Mutations in a helical minibinder against a DUF1643 domain-containing protein

The target, a DUF1643 domain-containing protein from Mycobacteriaceae, had the sequence: MTNPTGTILTGLISSAVISDCGTYRYRLTRIWDKSKPILAWVMLNPSTADASTDDPTIRRCIAFAKAWGFGGITVINLYALRATDPKQLWQHPDPIGPENDAEIAKVAADHRMLIVIAWGSNATPGRAADVMRILANSHVVALGWTKSGQPRHPLYVRADTPPMRADIPPRRP

The starting design, a 67-residue minibinder, had the sequence: RRRRRLTMSEFTAALAEFQRAAEELHEIYEKLSRGKKDKNGDLVAKFTKKAKAARRKVREAFEELFR

The site on the target consisted mostly of loops, together with Trp68 in a helix and Leu114 in a strand. The binder's first helix ran past the target's Trp68, Phe70, Pro37, His111 and Arg112. Its second faced the target's Val141, Met164, Arg165 and Asp167, and both reached the target's Leu114 and His139. All structures and binding effects were computed with a model rather than measured. Each mutant was made from, and compared with, the best design so far, called the incumbent.

The first mutant changed phenylalanine 62 to valine and leucine 65 to tyrosine, both in the second helix. Phe62 had rested on the target's Leu114, His139 and Val141, while Leu65 only grazed Leu114. The mutant was expected to be a much weaker binder, and the model could not place it reliably. Valine may have left a cavity, or tyrosine may have crowded the interface.

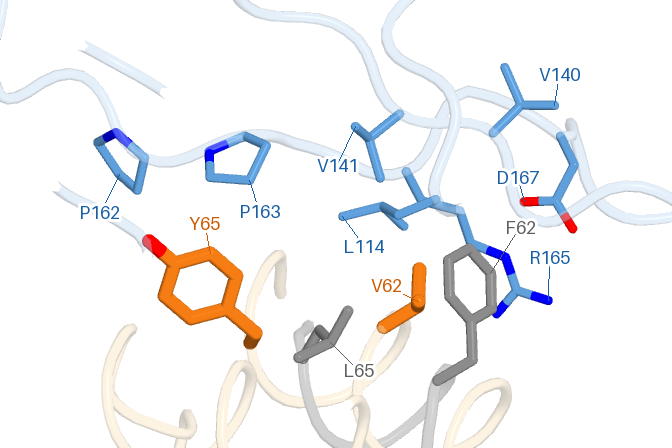
Phenylalanine 62 to valine and leucine 65 to tyrosine, laid onto the earlier pose near target Leu114, Val141 and Arg165, with old side chains gray, new ones orange and target residues blue. Dashes in these pictures mark polar contacts in a single prediction; the discussion ignores those that don't recur across predictions.

Next, phenylalanine 18 to alanine was paired with phenylalanine 66 to isoleucine. Phe18, in the first helix, had touched the target's Leu114 and His139, and Phe66, in the second, its Val141, Met164 and Arg165. The calculation strongly disfavored the pair and gave no dependable complex. Lost nonpolar surface was a likely cause, though neither mutation could be singled out.

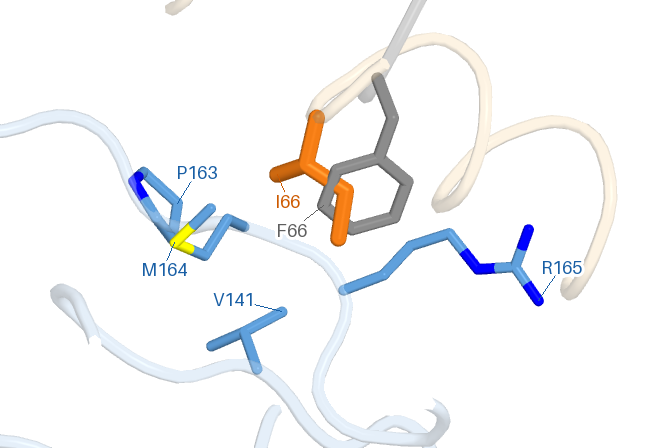
Phenylalanine 66 to isoleucine, beside target Val141, Met164 and Arg165.

Leucine 25 to glutamine was then combined with phenylalanine 62 to valine. Leu25 had lain against the target's His111, and Phe62 against its Leu114, His139 and Val141. The modelled interaction got far weaker, leaving the binding mode uncertain. Both mutations reduced hydrophobic character, one on each helix, and either might have been responsible.

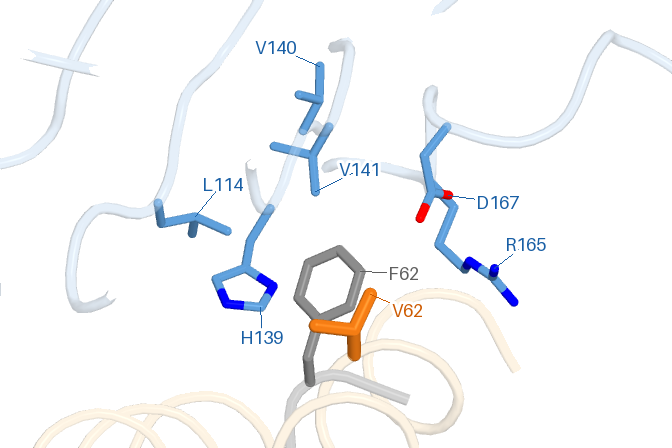
Phenylalanine 62 to valine, among target Leu114, His139 and Val141.

Another mutant changed histidine 26 to tyrosine and phenylalanine 62 to serine. His26 had leaned on the target's Arg112 and hydrogen-bonded to it, while Phe62 covered the patch around the target's Val141. This design underperformed badly in silico and had no trustworthy pose. A small, polar serine seemed a poor substitute for the ring, but tyrosine could also have contributed.

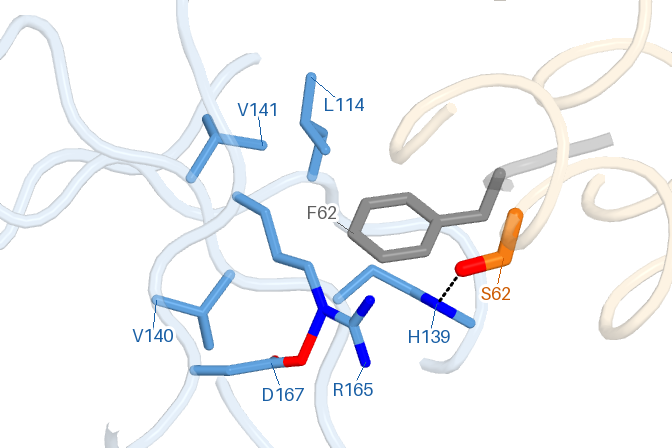
Phenylalanine 62 to serine, facing target Leu114, His139 and Val141.

Arginine 5 to asparagine altered the binder's N-terminal loop, where the arginine had made no lasting contact with the target. The mutant was expected to be a stronger binder and became the incumbent. Asn5 made no lasting contact either. It removed one charge from a run of arginines, but the contacts did not explain the gain.

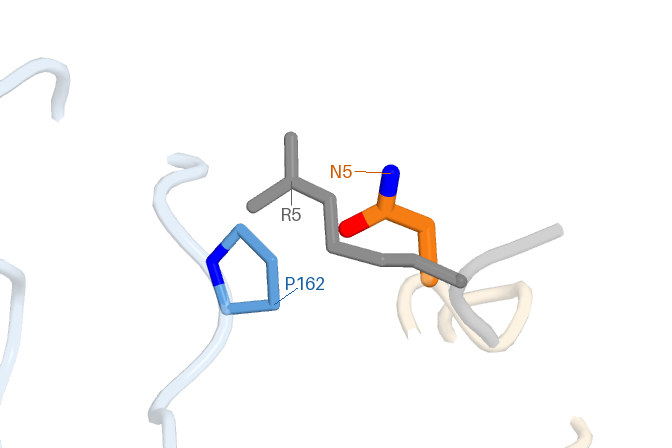
Arginine 5 to asparagine, shown with target Pro162.

With Asn5 in place, phenylalanine 62 to serine was joined by glutamate 63 to tryptophan. Phe62 had sat on the target's Leu114, His139 and Val141, and in the incumbent Glu63 formed a salt bridge with the target's Arg165. These mutations were expected to reduce affinity sharply, and no reliable pose emerged. A ring and a charge pair were given up together, and a new aromatic one position along apparently could not compensate.

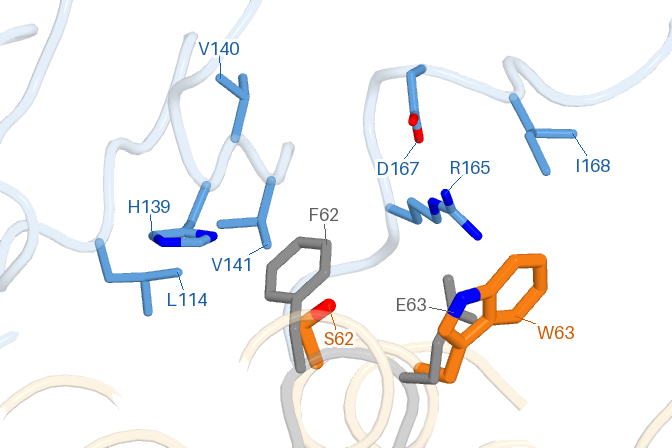
Phenylalanine 62 to serine and glutamate 63 to tryptophan, near target His139, Val141 and Arg165.

Histidine 26 to glycine removed a first-helix side chain that lay on the target's Arg112. The calculation favored this mutant, which took over as the incumbent. Gly26 hardly reached Arg112, but the binder's Leu25 now did, while its Arg55 met the target's His111 and its Met8 the target's Pro162. The binder's Glu23 lost a salt bridge to Arg112, and its Tyr29 left His111. Glycine usually destabilizes a helix, so the benefit may have come from making room for closer packing around this target loop.

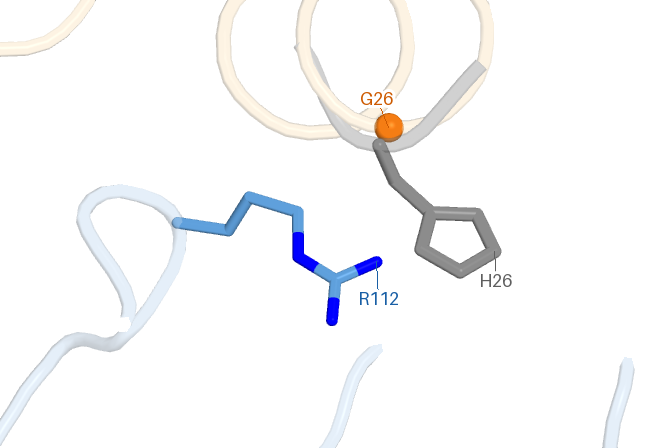
Histidine 26 to glycine beside target Arg112, with the old binder laid onto the new pose.

Phenylalanine 11 to tyrosine and phenylalanine 18 to leucine were then introduced together in the first helix. Phe11 had contacted the target's Trp68 and Pro163, and Phe18 its Leu114 and His139. The modelled interaction became much weaker, with no well-defined placement. The tyrosine hydroxyl may have been buried without a partner, or leucine may have filled too little space.

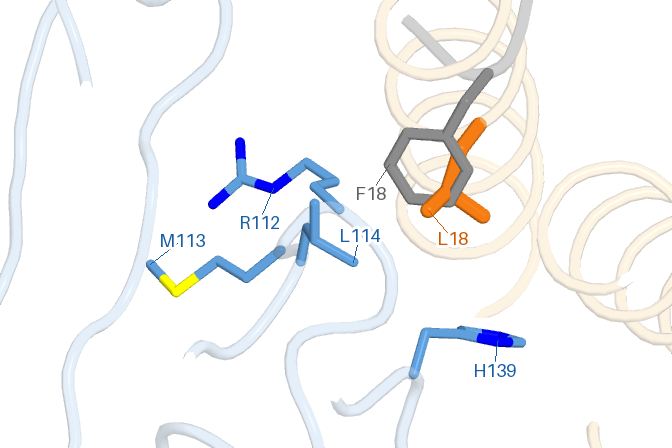
Phenylalanine 18 to leucine, near target Met113, Leu114 and His139.

Leucine 25 to glutamine was also tested alone, in an incumbent whose Leu25 touched the target's His111 and Arg112. It was expected to be a far weaker binder. Gln25 kept only the His111 contact. The binder's Arg55 and Met8 lost hold of the target's His111 and Pro162, respectively, and its Arg59 lost a hydrogen bond to the backbone of target Ser138. Although histidine and arginine are polar, their flat faces and the arginine's carbon chain can pack against leucine, and a polar amide probably served that purpose poorly.

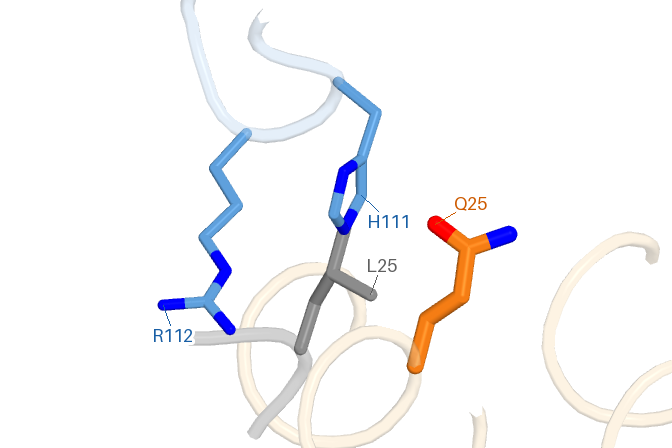
Leucine 25 to glutamine, against target His111 and Arg112.

Threonine 7 to valine replaced a hydroxyl with a methyl group at a loop position that had no steady partner on the target. Predicted affinity was essentially unchanged, and Thr7 stayed. Valine likewise made no persistent contact, consistent with a position outside the interface.

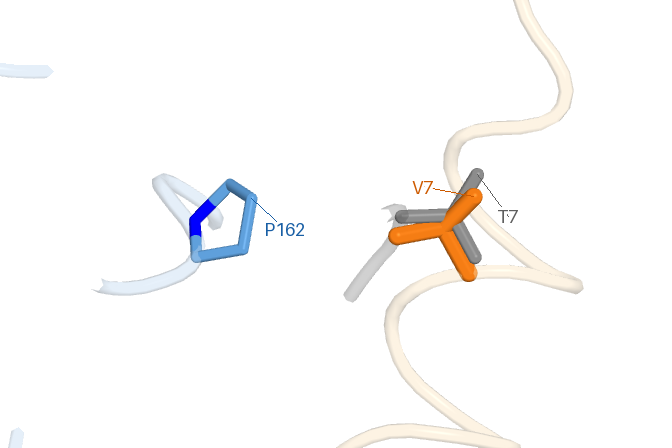
Threonine 7 to valine, shown with target Pro162.

Glutamate 63 to aspartate shortened the side chain that paired with the target's Arg165. The mutant performed about as well as the incumbent in silico and was not retained. Asp63 kept the salt bridge, suggesting that the flexible arginine could reach a carboxylate at either length.

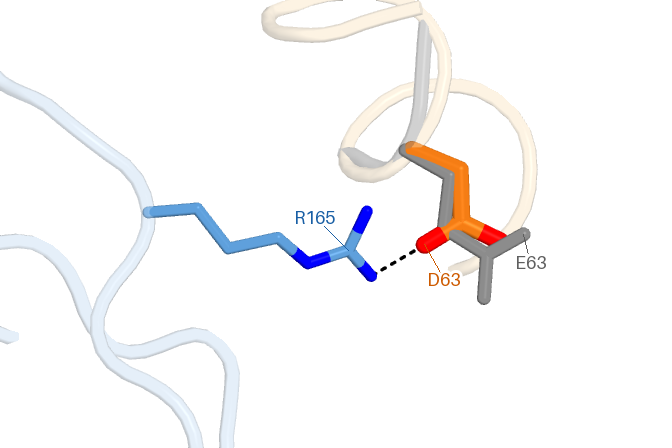
Glutamate 63 to aspartate, opposite target Arg165.

Glutamine 19 to aspartate changed a first-helix residue that touched the target's Pro37 and hydrogen-bonded to the backbone of its Gly69. The calculation showed no clear preference, so the incumbent stood. Asp19 kept the Pro37 contact without the hydrogen bond, and the binder's Met8 picked up the target's Thr161. That bond therefore seemed dispensable.

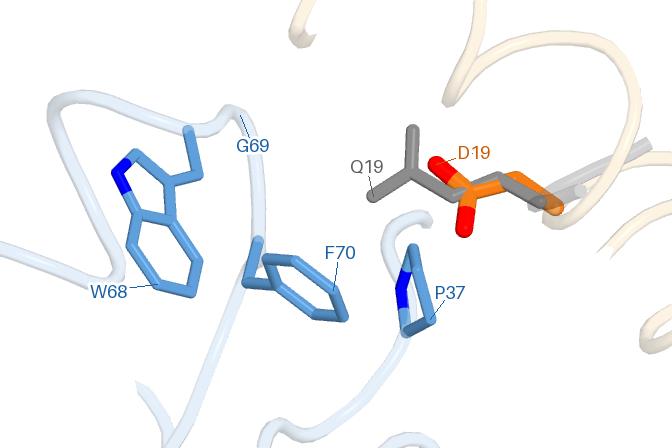
Glutamine 19 to aspartate, near target Pro37, Trp68 and Gly69.

Phenylalanine 62 to lysine was made as a single mutation. In the incumbent, the ring was surrounded by the target's Leu114, His139, Val140, Val141, Arg165 and Asp167. The change was expected to reduce affinity severely, and the model found no convincing complex. Despite the nearby aspartate, burying a charge among largely nonpolar neighbors was probably costly. Together with the mutants carrying valine or serine here, this suggested that the pocket needed a large hydrophobic side chain.

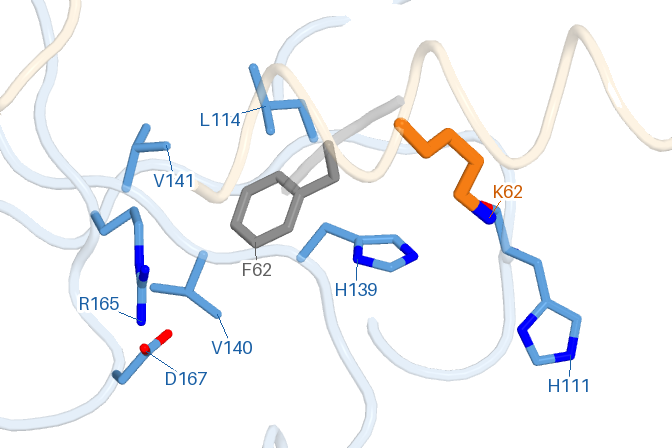
Phenylalanine 62 to lysine, among target Leu114, His139, Val141 and Asp167.

Arginine 3 to histidine came together with leucine 15 to methionine. Arg3, in the N-terminal loop, had no stable target contact, whereas Leu15, in the first helix, lay on the target's Trp68 and Phe70. The mutant outperformed the incumbent in silico and replaced it. His3 stayed clear of the target, while Met15 kept both aromatic partners and also reached the target's Leu114. The binder's Gln19 gained a contact with target Phe70 and a hydrogen bond to the Trp68 backbone, and its Met8 left the target's Asp160 and Pro162. The longer, flexible methionine plausibly fitted this hydrophobic patch better, but its effect was not separated from that of His3.

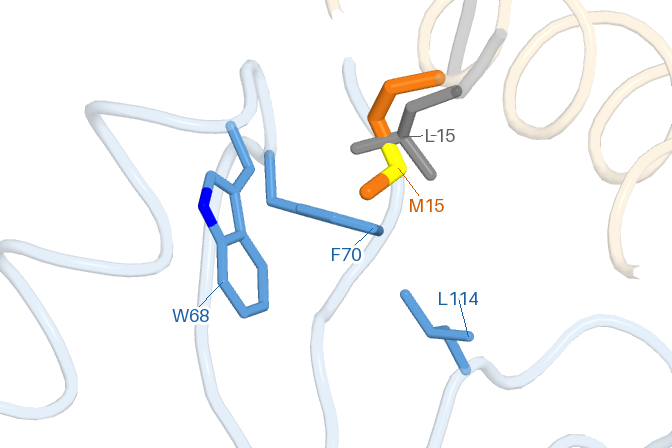
Leucine 15 to methionine, against target Trp68, Phe70 and Leu114.

Glutamine 19 to arginine followed. The glutamine now touched the target's Pro37, Gly69 and Phe70 and bonded to the backbone of its Trp68. The modelled interaction stayed about the same, and Gln19 was kept. Arg19 preserved those contacts and added a hydrogen bond to the Gly69 backbone, while the binder's Phe18 and Ala22 reached target Phe70 and Pro37, respectively. Since aspartate had also been neutral, the position appeared indifferent to charge.

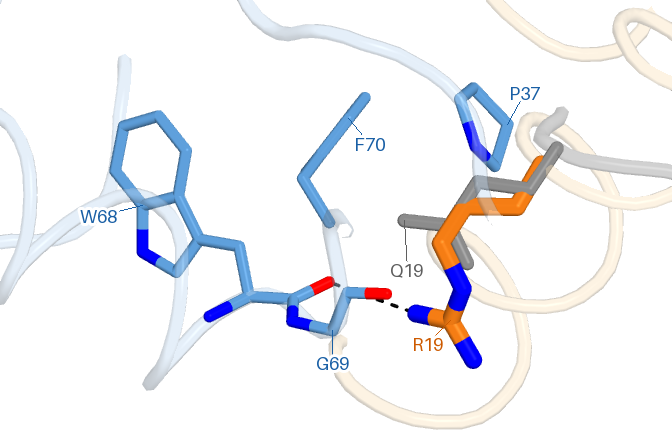
Glutamine 19 to arginine, near target Pro37, Trp68, Gly69 and Phe70.

Phenylalanine 18 to leucine was then examined alone, replacing a ring that contacted the target's Met113, Leu114 and His139. The mutant was expected to bind about as well as the incumbent, which remained. Leu18 touched only Leu114, so a smaller hydrophobic residue seemed sufficient. This cast suspicion on Tyr11 in the earlier double mutant, although that design had lacked His3 and Met15.

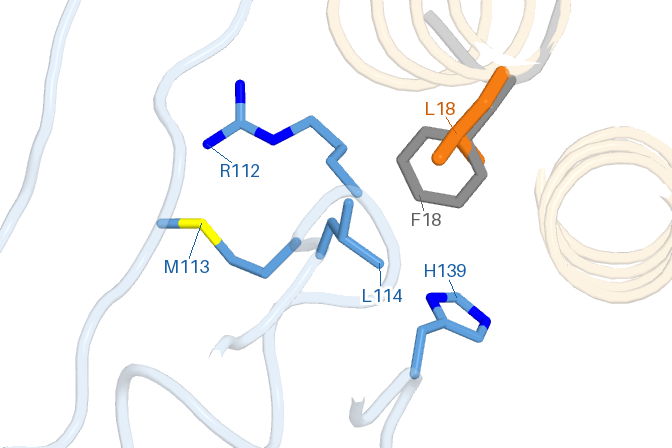
Phenylalanine 18 to leucine, beside target Met113, Leu114 and His139.

Alanine 22 to glutamine enlarged a first-helix residue that sat against the target's Arg112. The calculation disfavored it. Gln22 kept that contact and hydrogen-bonded to the backbone of target Met113. The binder's Glu23 and Glu30 formed salt bridges with Arg112, but its Leu25 and Tyr29 lost their packing there, and its Tyr29 replaced its Arg55 at the target's His111. This partly reversed the rearrangement seen with Gly26, suggesting that close packing was worth more here than added polar bonds.

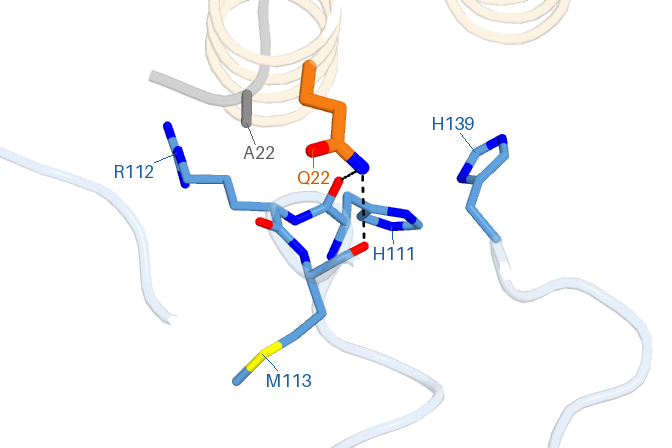
Alanine 22 to glutamine, near target His111, Arg112 and Met113.

Histidine 3 to tryptophan and leucine 6 to proline changed two N-terminal loop residues, neither in regular contact with the target. The mutant was expected to be a weaker binder and was set aside. Neither new residue engaged the target. Proline may have restricted the loop, but the contacts offered no explanation.

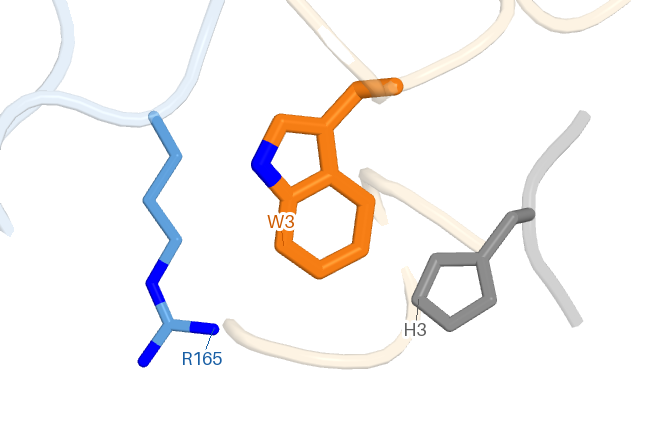
Histidine 3 to tryptophan, shown with target Arg165 and with the old binder laid onto the new pose.

The best design overall carried arginine 3 to histidine, arginine 5 to asparagine, leucine 15 to methionine and histidine 26 to glycine. Its interface was predicted with confidence, and it was expected to be a much stronger binder than the starting design. Its sequence was: RRHRNLTMSEFTAAMAEFQRAAEELGEIYEKLSRGKKDKNGDLVAKFTKKAKAARRKVREAFEELFR

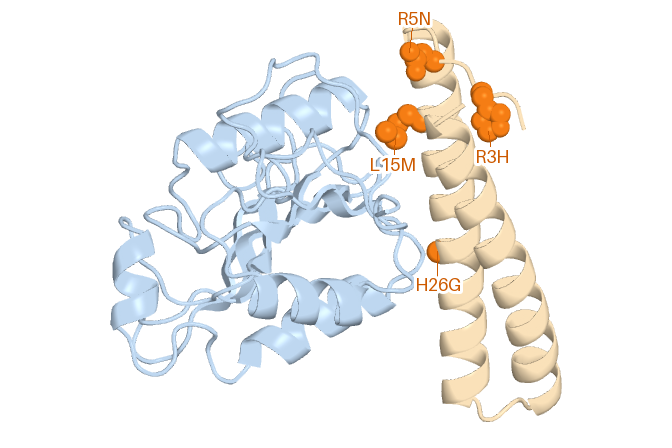
The final complex, with the target pale blue, the binder pale orange and the side chains that differ from the start as orange spheres.

For this target, the predictions favored hydrophobic packing from both binder helices. The clearest requirements were phenylalanine at 62, in the pocket around the target's Leu114, His139 and Val141, and leucine at 25, against its His111 and Arg112. Lysine at 62 and glutamine at 25 were each strongly disfavored on their own. Methionine at 15 appeared to suit the target's Trp68 and Phe70, and position 18 accepted phenylalanine or leucine. Phe11 and Phe66 seemed worth keeping, although each was changed only alongside another residue.

Facing the target's Arg112, the calculation preferred small residues, alanine at 22 and glycine at 26, even at the cost of salt bridges. Either acidic residue served at 63, and position 19 tolerated polar side chains of either charge. Designs with fewer N-terminal arginines were favored for reasons the contacts did not reveal. The main things to avoid were polar replacements at the hydrophobic anchors and added bulk at 22, however many new polar bonds it offered.